# Designing a minibinder for an invasion associated locus B family protein

How does a small helical protein grip a surface where acidic side chains, an arginine and hydrophobic groups lie side by side? Covering greasy groups is generally favorable, but covering charges strips away their water, a cost that polar partners must repay. That is the problem posed by the strands and loops of this site on an invasion associated locus B family protein from Alphaproteobacteria.

Target sequence: MRRQYYGLIHAGIVGLLWSLPAQAQEMTWQQRDSEGMIFLAYEVPETSDQVLVLTCDTKSRQFALHYQDDRDRVHDGMKADVVFASEAGQKSLEMLAEKQELGDQVILRAETPLDAPMRAVLNGTQLRVTLSDATENIPLAAAQSGVTALAAGCGVD

Starting binder, 63 residues: SEELKKALRRLFDQLEEALAKGDKKAFRETKKEYLKVKKEYAGGDLSPKVKMMFYQTDNVAAQ

The predicted pose of the binder on its target:
């Protein structure tokens, strides 16, 4: 699975973008609200290259995390403990590896309450995601408006 | 909703194939078909899995 695409067109430059070679873009935090669900994703914008997607179903108030690890570490149906940590706290979650309906990637998913400990982790400045012996660092500063939206929609105490 | 999932899988795959090949015409035509499906099911009682599929396809279609 690739986290980046090449040979693609960026919005706002018609025709010319389609002739350009693919551009690697930095991962950024993007928020989208759709069908009563808030999506907050650390991704290459406007691609399927996503590392972490946080979701809030505002009707049920169900919060979920979707984490894409290296493609060779997890297989469909596998359970794994993933530690989400920041300077403000940590949570270990048992996640289920699920083959996605779209594409061919396997993504770790967990549903958990967006309670005070979970909110504390997300309110830090750096998120460390540890699976087995590998840790990925994700900056959180640009996520904070989205984290506020998730807390408003799905926060619990 | 198995028919909707099949349609979304096909449209997603076609969008990604068009991008990989640089086939601008195929991309535009597939995106047009996708937007019709999205409009048809807007506001419906969609499962979280289908909502995620729409979200993922939106990202690819925005290219």
């Amino acid at each position: 699975m690739r986290r980046q695409y090449y040979g693609l067109i960026h919005a706002g430059i018609v025709g010319l973008l389609w002739s350009l070679p693919a551009q690697a873009q930095e991962m950024t935090w993007q928020q989208r609200d759709s069908e009563g669900m808030i999506f907050l994703a650390y991704e290459v914008p406007e691609t399927s290259d996503q590392v972490l997607v946080l979701t809030c179903d505002t009707k049920s108030r169900q919060f979920a995390l979707h984490y894409q690890d290296d493609r060779d570490r997890v297989h469909d149906g596998m359970k794994a403990d993933v530690v989400f940590a920041s300077e403000a706290g940590q949570k270990s979650l048992e996640m289920l590896a699920e083959k996605q309906e779209l594409g061919d990637q396997v993504i770790l998913r967990a549903e958990t309450p967006l309670d005070a400990p979970m909110r504390a982790v997300l309110n830090g400045t750096q998120l460390r995601v540890t699976l087995s012996d590998a840790t990925e660092n994700i900056p959180l500063a640009a996520a904070q408006s989205g984290v506020t939206a998730l807390a408003a929609g799905c926060g619990v105490d | 909703s198995e028919e909707l999932k099949k349609a979304l899988r096909r449209l997603f795959d076609q969008l990604e194939e068009a991008l990989a090949k640089g086939d601008k015409k195929a991309f535009r035509e597939t995106k047009k078909e996708y937007l019709k499906v999205k409009k048809e099911y807007a506001g419906g009682d969609l499962s979280p899995k289908v909502k995620m599929m729409f979200y993922q396809t939106d990202n690819v279609a925005a290219q």

However believable they seem, the structures and binding effects below are computed, not measured.

Each variant is made from the baseline, the best design so far, and compared with it. Edits are always in the binder, and residues belong to the binder unless marked as the target's.

## 1. K24E, Y55E, N59R, A62E

On helix 3, Y55 lies against target R32 and F39, and both Y55 and N59 hydrogen-bond to target E43. A62 touches target E46, while K24 has no lasting contact. What happens when these positions take new charges?

Result: The variant ranks lower. E55 and E62 form salt bridges with target R32, and R59 pairs with target E43 but sits near target R32. That repulsion, or the missing ring, may outweigh the new pairs.

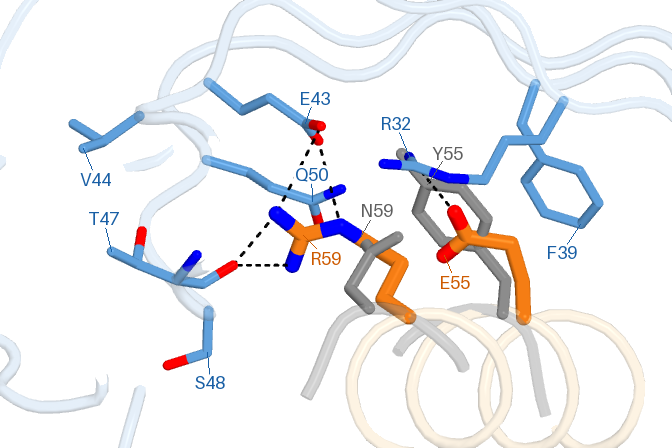
N59R and Y55E near target R32, F39 and E43, with old side chains gray, new ones orange and target residues blue. Here and below, any dashes link polar atoms that lie close in one sampled model; the text follows the consensus of the predictions, so the two can differ.

## 2. E16G, L19F, K51R, Q63H

E16 hydrogen-bonds to target S48, K51 engages target E35, M37 and D57, and Q63 meets target E46. L19 has no regular partner. How do their replacements fare?

Result: The ranking holds about steady. R51 and H63 reproduce the old contacts, and G16 gives up a hydrogen bond that appears dispensable.

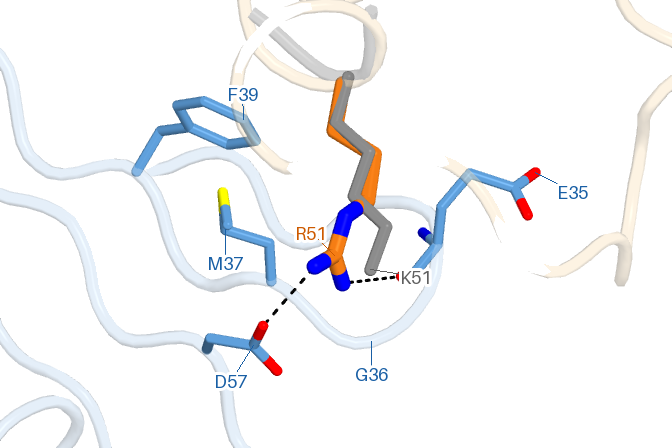
K51R beside target E35, M37 and D57.

## 3. R9K

R9, on helix 1, forms a salt bridge with target E101 and rests against target L102. Can lysine stand in?

Result: The predicted effect is neutral. K9 still touches target L102 but loses the bridge, so a nearby positive charge may be enough.

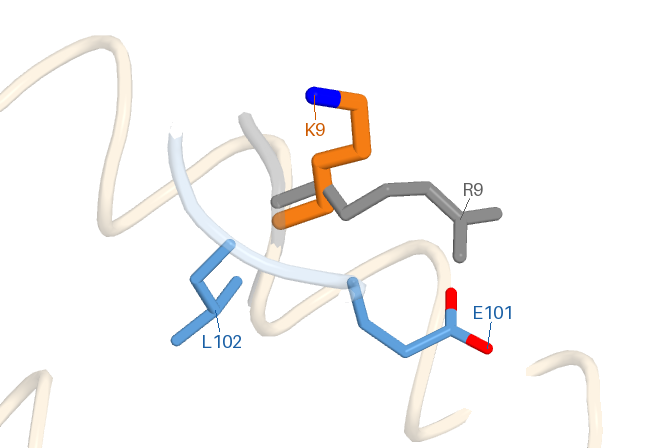
R9K near target E101 and L102.

## 4. L8F, L19H, Y55F, T57W

L8 and T57 only graze target L102, L19 has no partner, and Y55 hydrogen-bonds to target E43. What comes of adding rings while removing the tyrosine's hydroxyl?

Result: This is a large predicted loss, with no reliable bound structure. The missing hydroxyl or crowding by larger side chains could be responsible, but their effects cannot be separated.

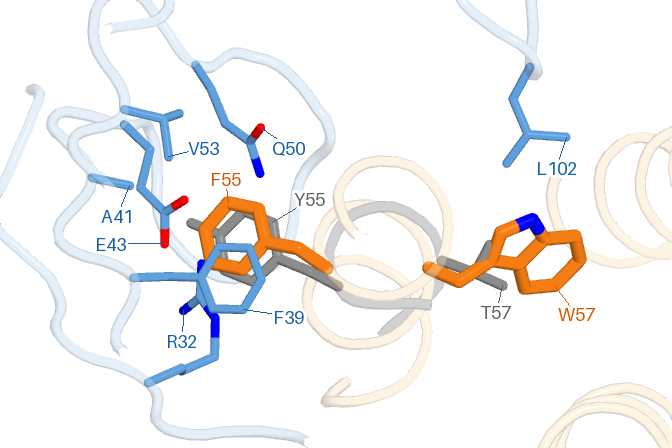
Y55F and T57W with target R32, F39, E43 and L102.

## 5. Y55T

Y55 spans target R32, F39 and E43. Threonine also carries a hydroxyl, on a short, branched side chain. How does it compare?

Result: It ranks far lower, and the binder cannot be placed with confidence. Threonine probably offers neither tyrosine's reach nor a charge that could pair with target R32.

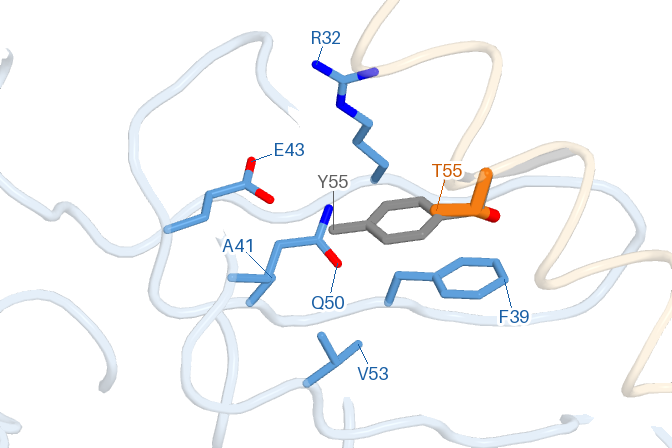
Y55T, overlaid on the baseline pose, near target R32, F39 and E43.

## 6. R9K, F12Y, Y55D, N59K

R9 and F12 lean on target L102, while Y55 and N59 share target R32 and E43. What if both patches change together?

Result: The variant ranks about level. K9 and Y12 stay on target L102, D55 forms a salt bridge with target R32, and K59 pairs with target E43 despite the nearby arginine. These pairs, or F12Y, may offset the loss of the Y55 ring.

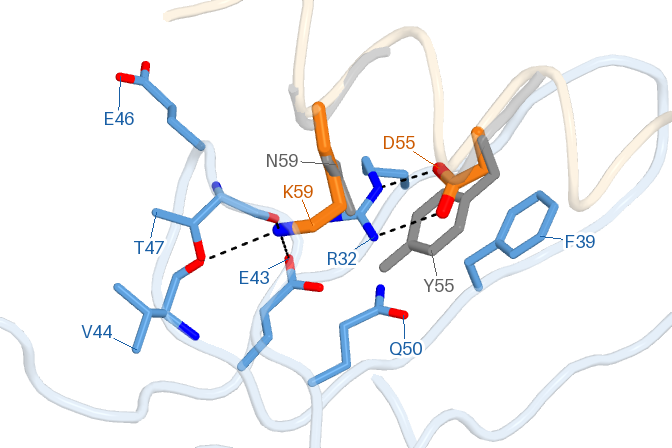
N59K and Y55D among target R32, F39, E43 and T47.

## 7. M53V

M53, on helix 3, lies across target E101 and L102. Does a more compact hydrophobic residue suit this loop?

Result: The predicted effect is strongly negative, and no dependable complex emerges. Valine may be too short to reach the loop, and its branching is less favorable in a helix.

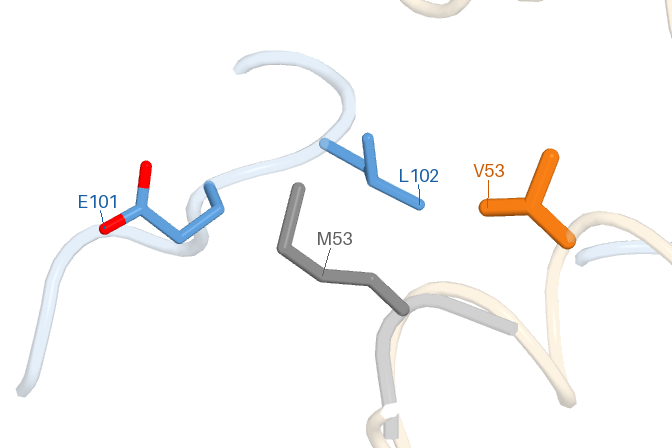
M53V, overlaid on the baseline pose, beside target E101 and L102.

## 8. K24W

K24, on helix 2, makes no consistent contact with the target. What does a large aromatic group do here?

Result: Little changes in rank. W24 finds no stable partner either, which likely explains the indifference.

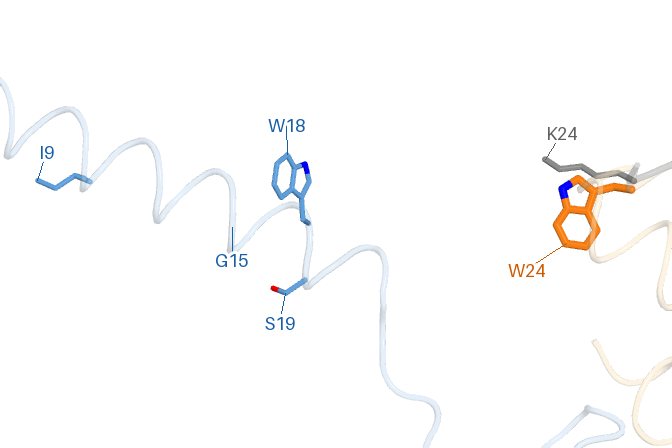
K24W with target I9, G15, W18 and S19.

## 9. R9H, K24I, K49T, K51Y

R9 and K49 meet target E101, K51 pairs with target D57, and K24 is off the interface. How does the binder respond to shedding these positive charges?

Result: It ranks far lower, with its placement uncertain. Weaker attraction to an acidic site is a plausible cause, though no single edit can be blamed.

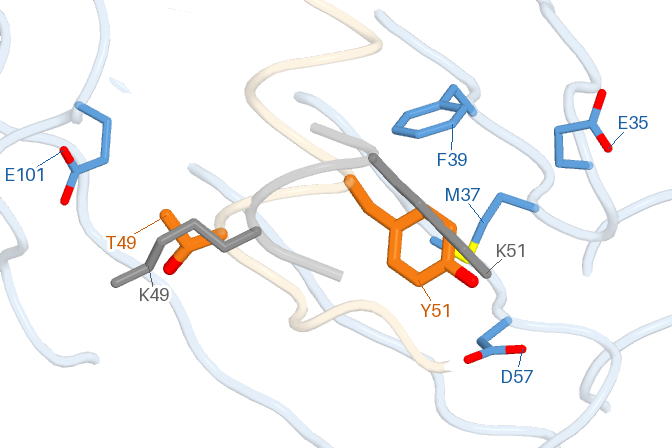
K51Y and K49T near target E35, M37, D57 and E101.

## 10. L8I, F12K, K24I, N59H

F12 touches target S48 and L102, and L8 brushes the latter. N59 hydrogen-bonds to target R32 and E43, while K24 has no partner. Where does this combination land?

Result: There is no clear predicted gain or loss. K12 still contacts target L102, and H59 bonds to target R32 and the backbone of target T47. These contacts may compensate for the hydrogen bonds that disappear.

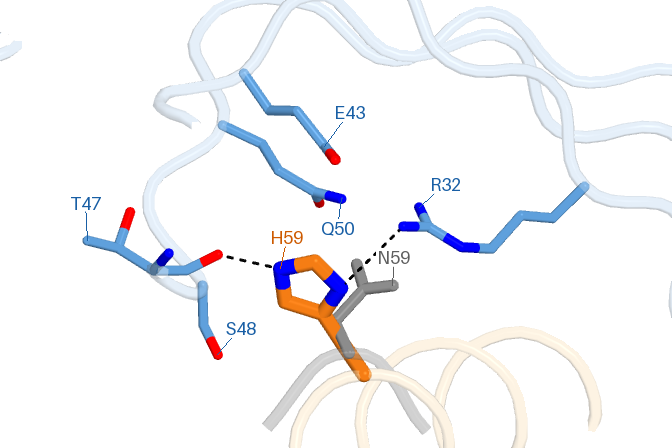
N59H near target R32, E43 and T47.

## 11. F12Y

The baseline is still the starting design, with F12 against target S48 and L102. What does adding a hydroxyl do by itself?

Result: The variant ranks higher, and F12Y is carried forward. Y12 keeps only target L102, Y55 switches its hydrogen bond from target E43 to target Q50, and N59 loses its bond to target E43. These contacts do not readily explain the gain.

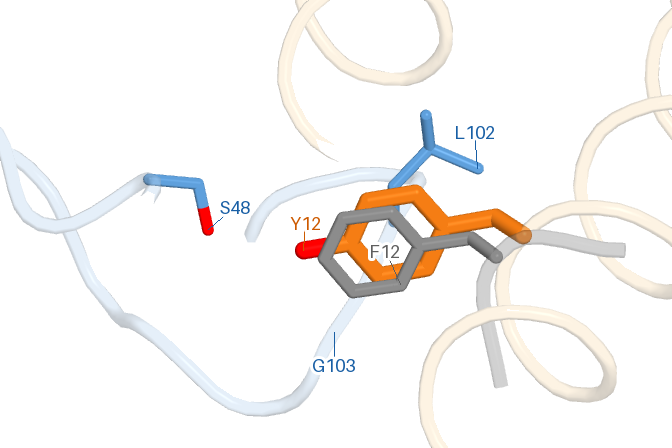
F12Y beside target S48, L102 and G103.

## 12. Q56N

Q56, on helix 3, rests on target L102. What if its amide is drawn back by one carbon?

Result: The rank is essentially unchanged. N56 hydrogen-bonds to target Q50 instead, and Y55 and N59 regain their bonds to target E43, apparently an even trade.

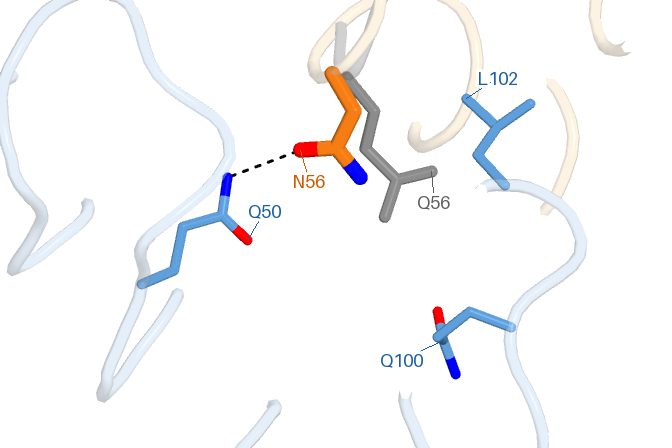
Q56N with target Q50, Q100 and L102.

## 13. M52L

M52 sits against F39 and H66 on the target's strands. How does branched leucine compare with flexible methionine?

Result: The predicted effect is negative. L52 keeps target F39 but not target H66, suggesting that it fills this spot less well in the current baseline.

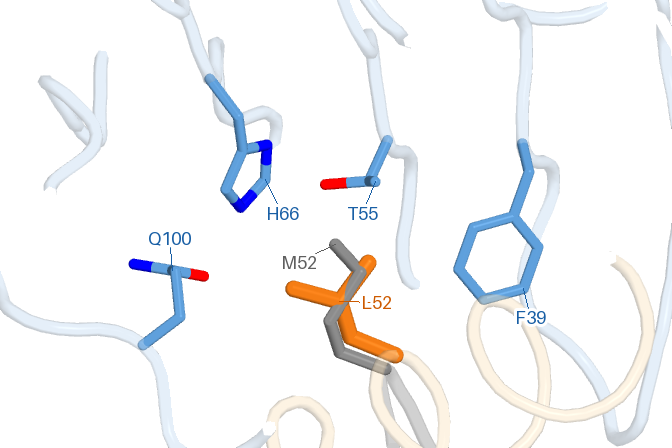
M52L near target F39 and H66.

## 14. T57I

T57, on helix 3, hardly reaches target L102. Does a larger, nonpolar side chain matter?

Result: The variant roughly ties the baseline. I57 settles against target L102, but that contact alone seems too little to shift the ranking.

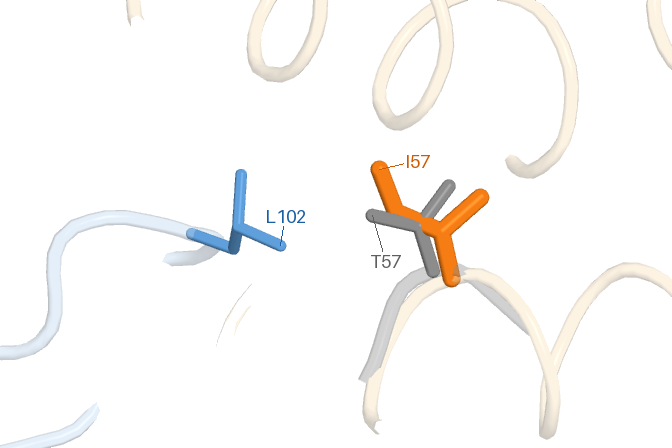
T57I beside target L102.

## 15. F27H, M52L, Q56N, T57I

M52 touches target F39 and H66, Q56 and more faintly T57 meet target L102, and F27 on helix 2 has no regular partner. What happens when all four change at once?

Result: This is a predicted gain, and all four edits join the baseline. L52 now reaches both target F39 and H66, N56 bonds to target Q50, and I57 covers target L102. Elsewhere, P48 meets target M37 and Y55 meets target A41, though K51 loses its salt bridge. The helix 3 edits may fit better together than singly, but F27H, never tested alone, could also contribute.

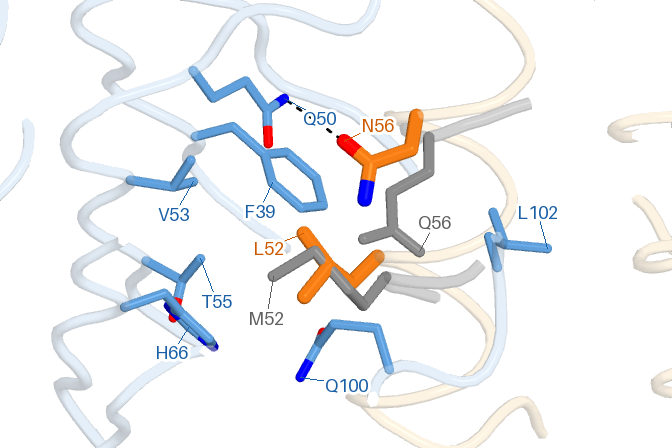
M52L and Q56N among target F39, Q50, H66 and L102.

## 16. Y12A, K51R, M53R, N59G

Y12 and M53 contact target L102, K51 lies along target E35 and M37, and N59 bonds to target R32 and E43. What follows from trimming two side chains and introducing two arginines?

Result: The variant ranks far lower, without a trustworthy bound arrangement. Lost packing around target L102 may contribute, as may a helix-loosening glycine.

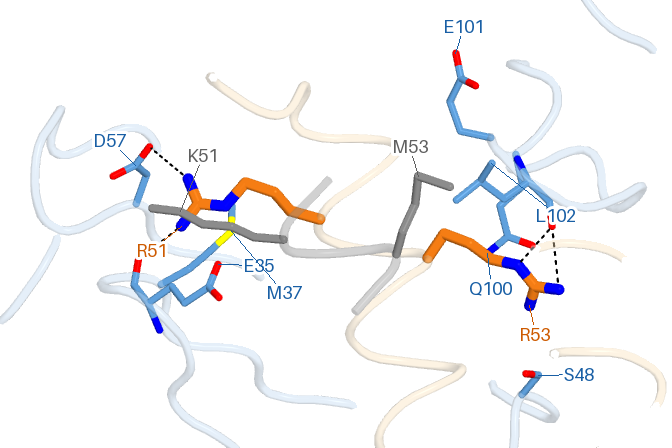
K51R and M53R with target E35, M37, E101 and L102.

## 17. R9K, E16S, Y55W, D58Y

R9 pairs with target E101 and D58 with target R32, while E16 skims target S48. Y55 nestles among target R32, F39, A41 and E43. How does this set, with its bigger rings, perform?

Result: The predicted loss is large, and the binding geometry is unresolved. Since R9K is tolerated in the starting design, suspicion falls on tryptophan's bulk or the removal of the D58 charge.

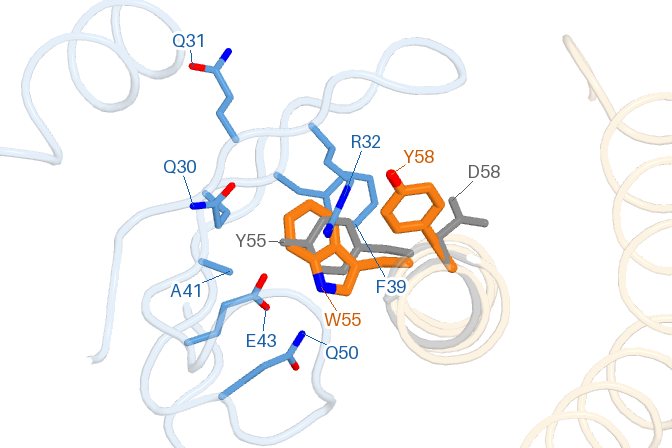
Y55W and D58Y near target R32, F39, A41 and E43.

## 18. R9F

R9 lies along target E101 and forms a salt bridge with it. What does an aromatic ring offer here?

Result: The design ranks far lower. F9 touches target L102 but leaves target E101. Given the earlier tolerance of lysine, positive charge is probably what this position needs.

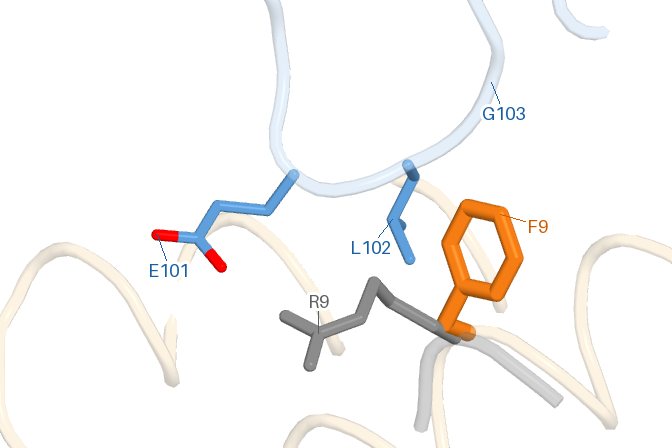
R9F beside target E101, L102 and G103.

## 19. D13N

D13, on helix 1, has no persistent target contact. Does removing its negative charge matter against an acidic site?

Result: The predicted effect is negligible. N13 also stays clear of the target, probably too distant to matter.

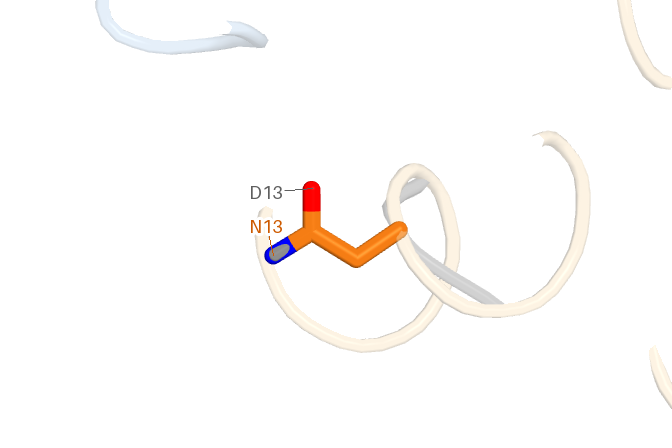
D13N, with no target residue near enough to draw.

## What this target wants from a binder

The best design is variant 15, which carries F12Y, F27H, M52L, Q56N and T57I and ranks far higher than the start.

Its sequence: SEELKKALRRLYDQLEEALAKGDKKAHRETKKEYLKVKKEYAGGDLSPKVKLMFYNIDNVAAQ

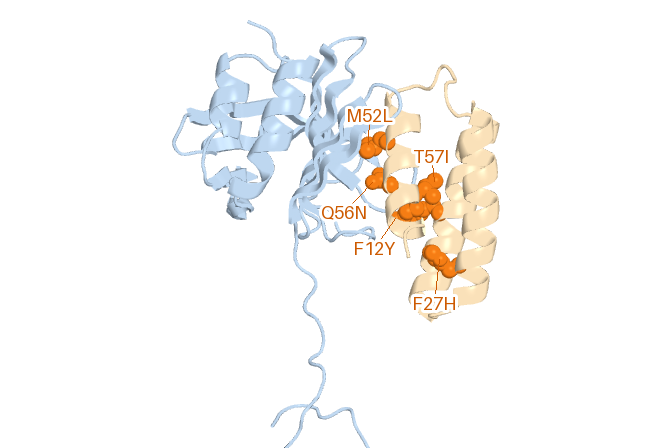
The whole complex, with the target pale blue, the binder pale orange and side chains that differ from the start as orange spheres.

The predictions favor an interface carried by helix 3, with support from helix 1. Against the target's strands, they favor tyrosine at 55, packing on target R32 and F39 while bonding to target E43, and a hydrophobic residue at 52 that reaches both target F39 and H66. Polar side chains at 56, 58 and 59 border this patch, and lysine or arginine suits 51, beside target E35.

At the loop bearing target E101 and L102, they favor a positive charge at 9, tyrosine at 12 and methionine at 53. L52, N56 and I57 show a predicted gain only as a group with H27.

The clearest things to avoid are phenylalanine at 9, valine at 53 and threonine at 55. Other rings at 55 and wholesale removal of positive charge also look risky, though that evidence comes from combined edits. Extra salt bridges alone do not ensure stronger predicted binding.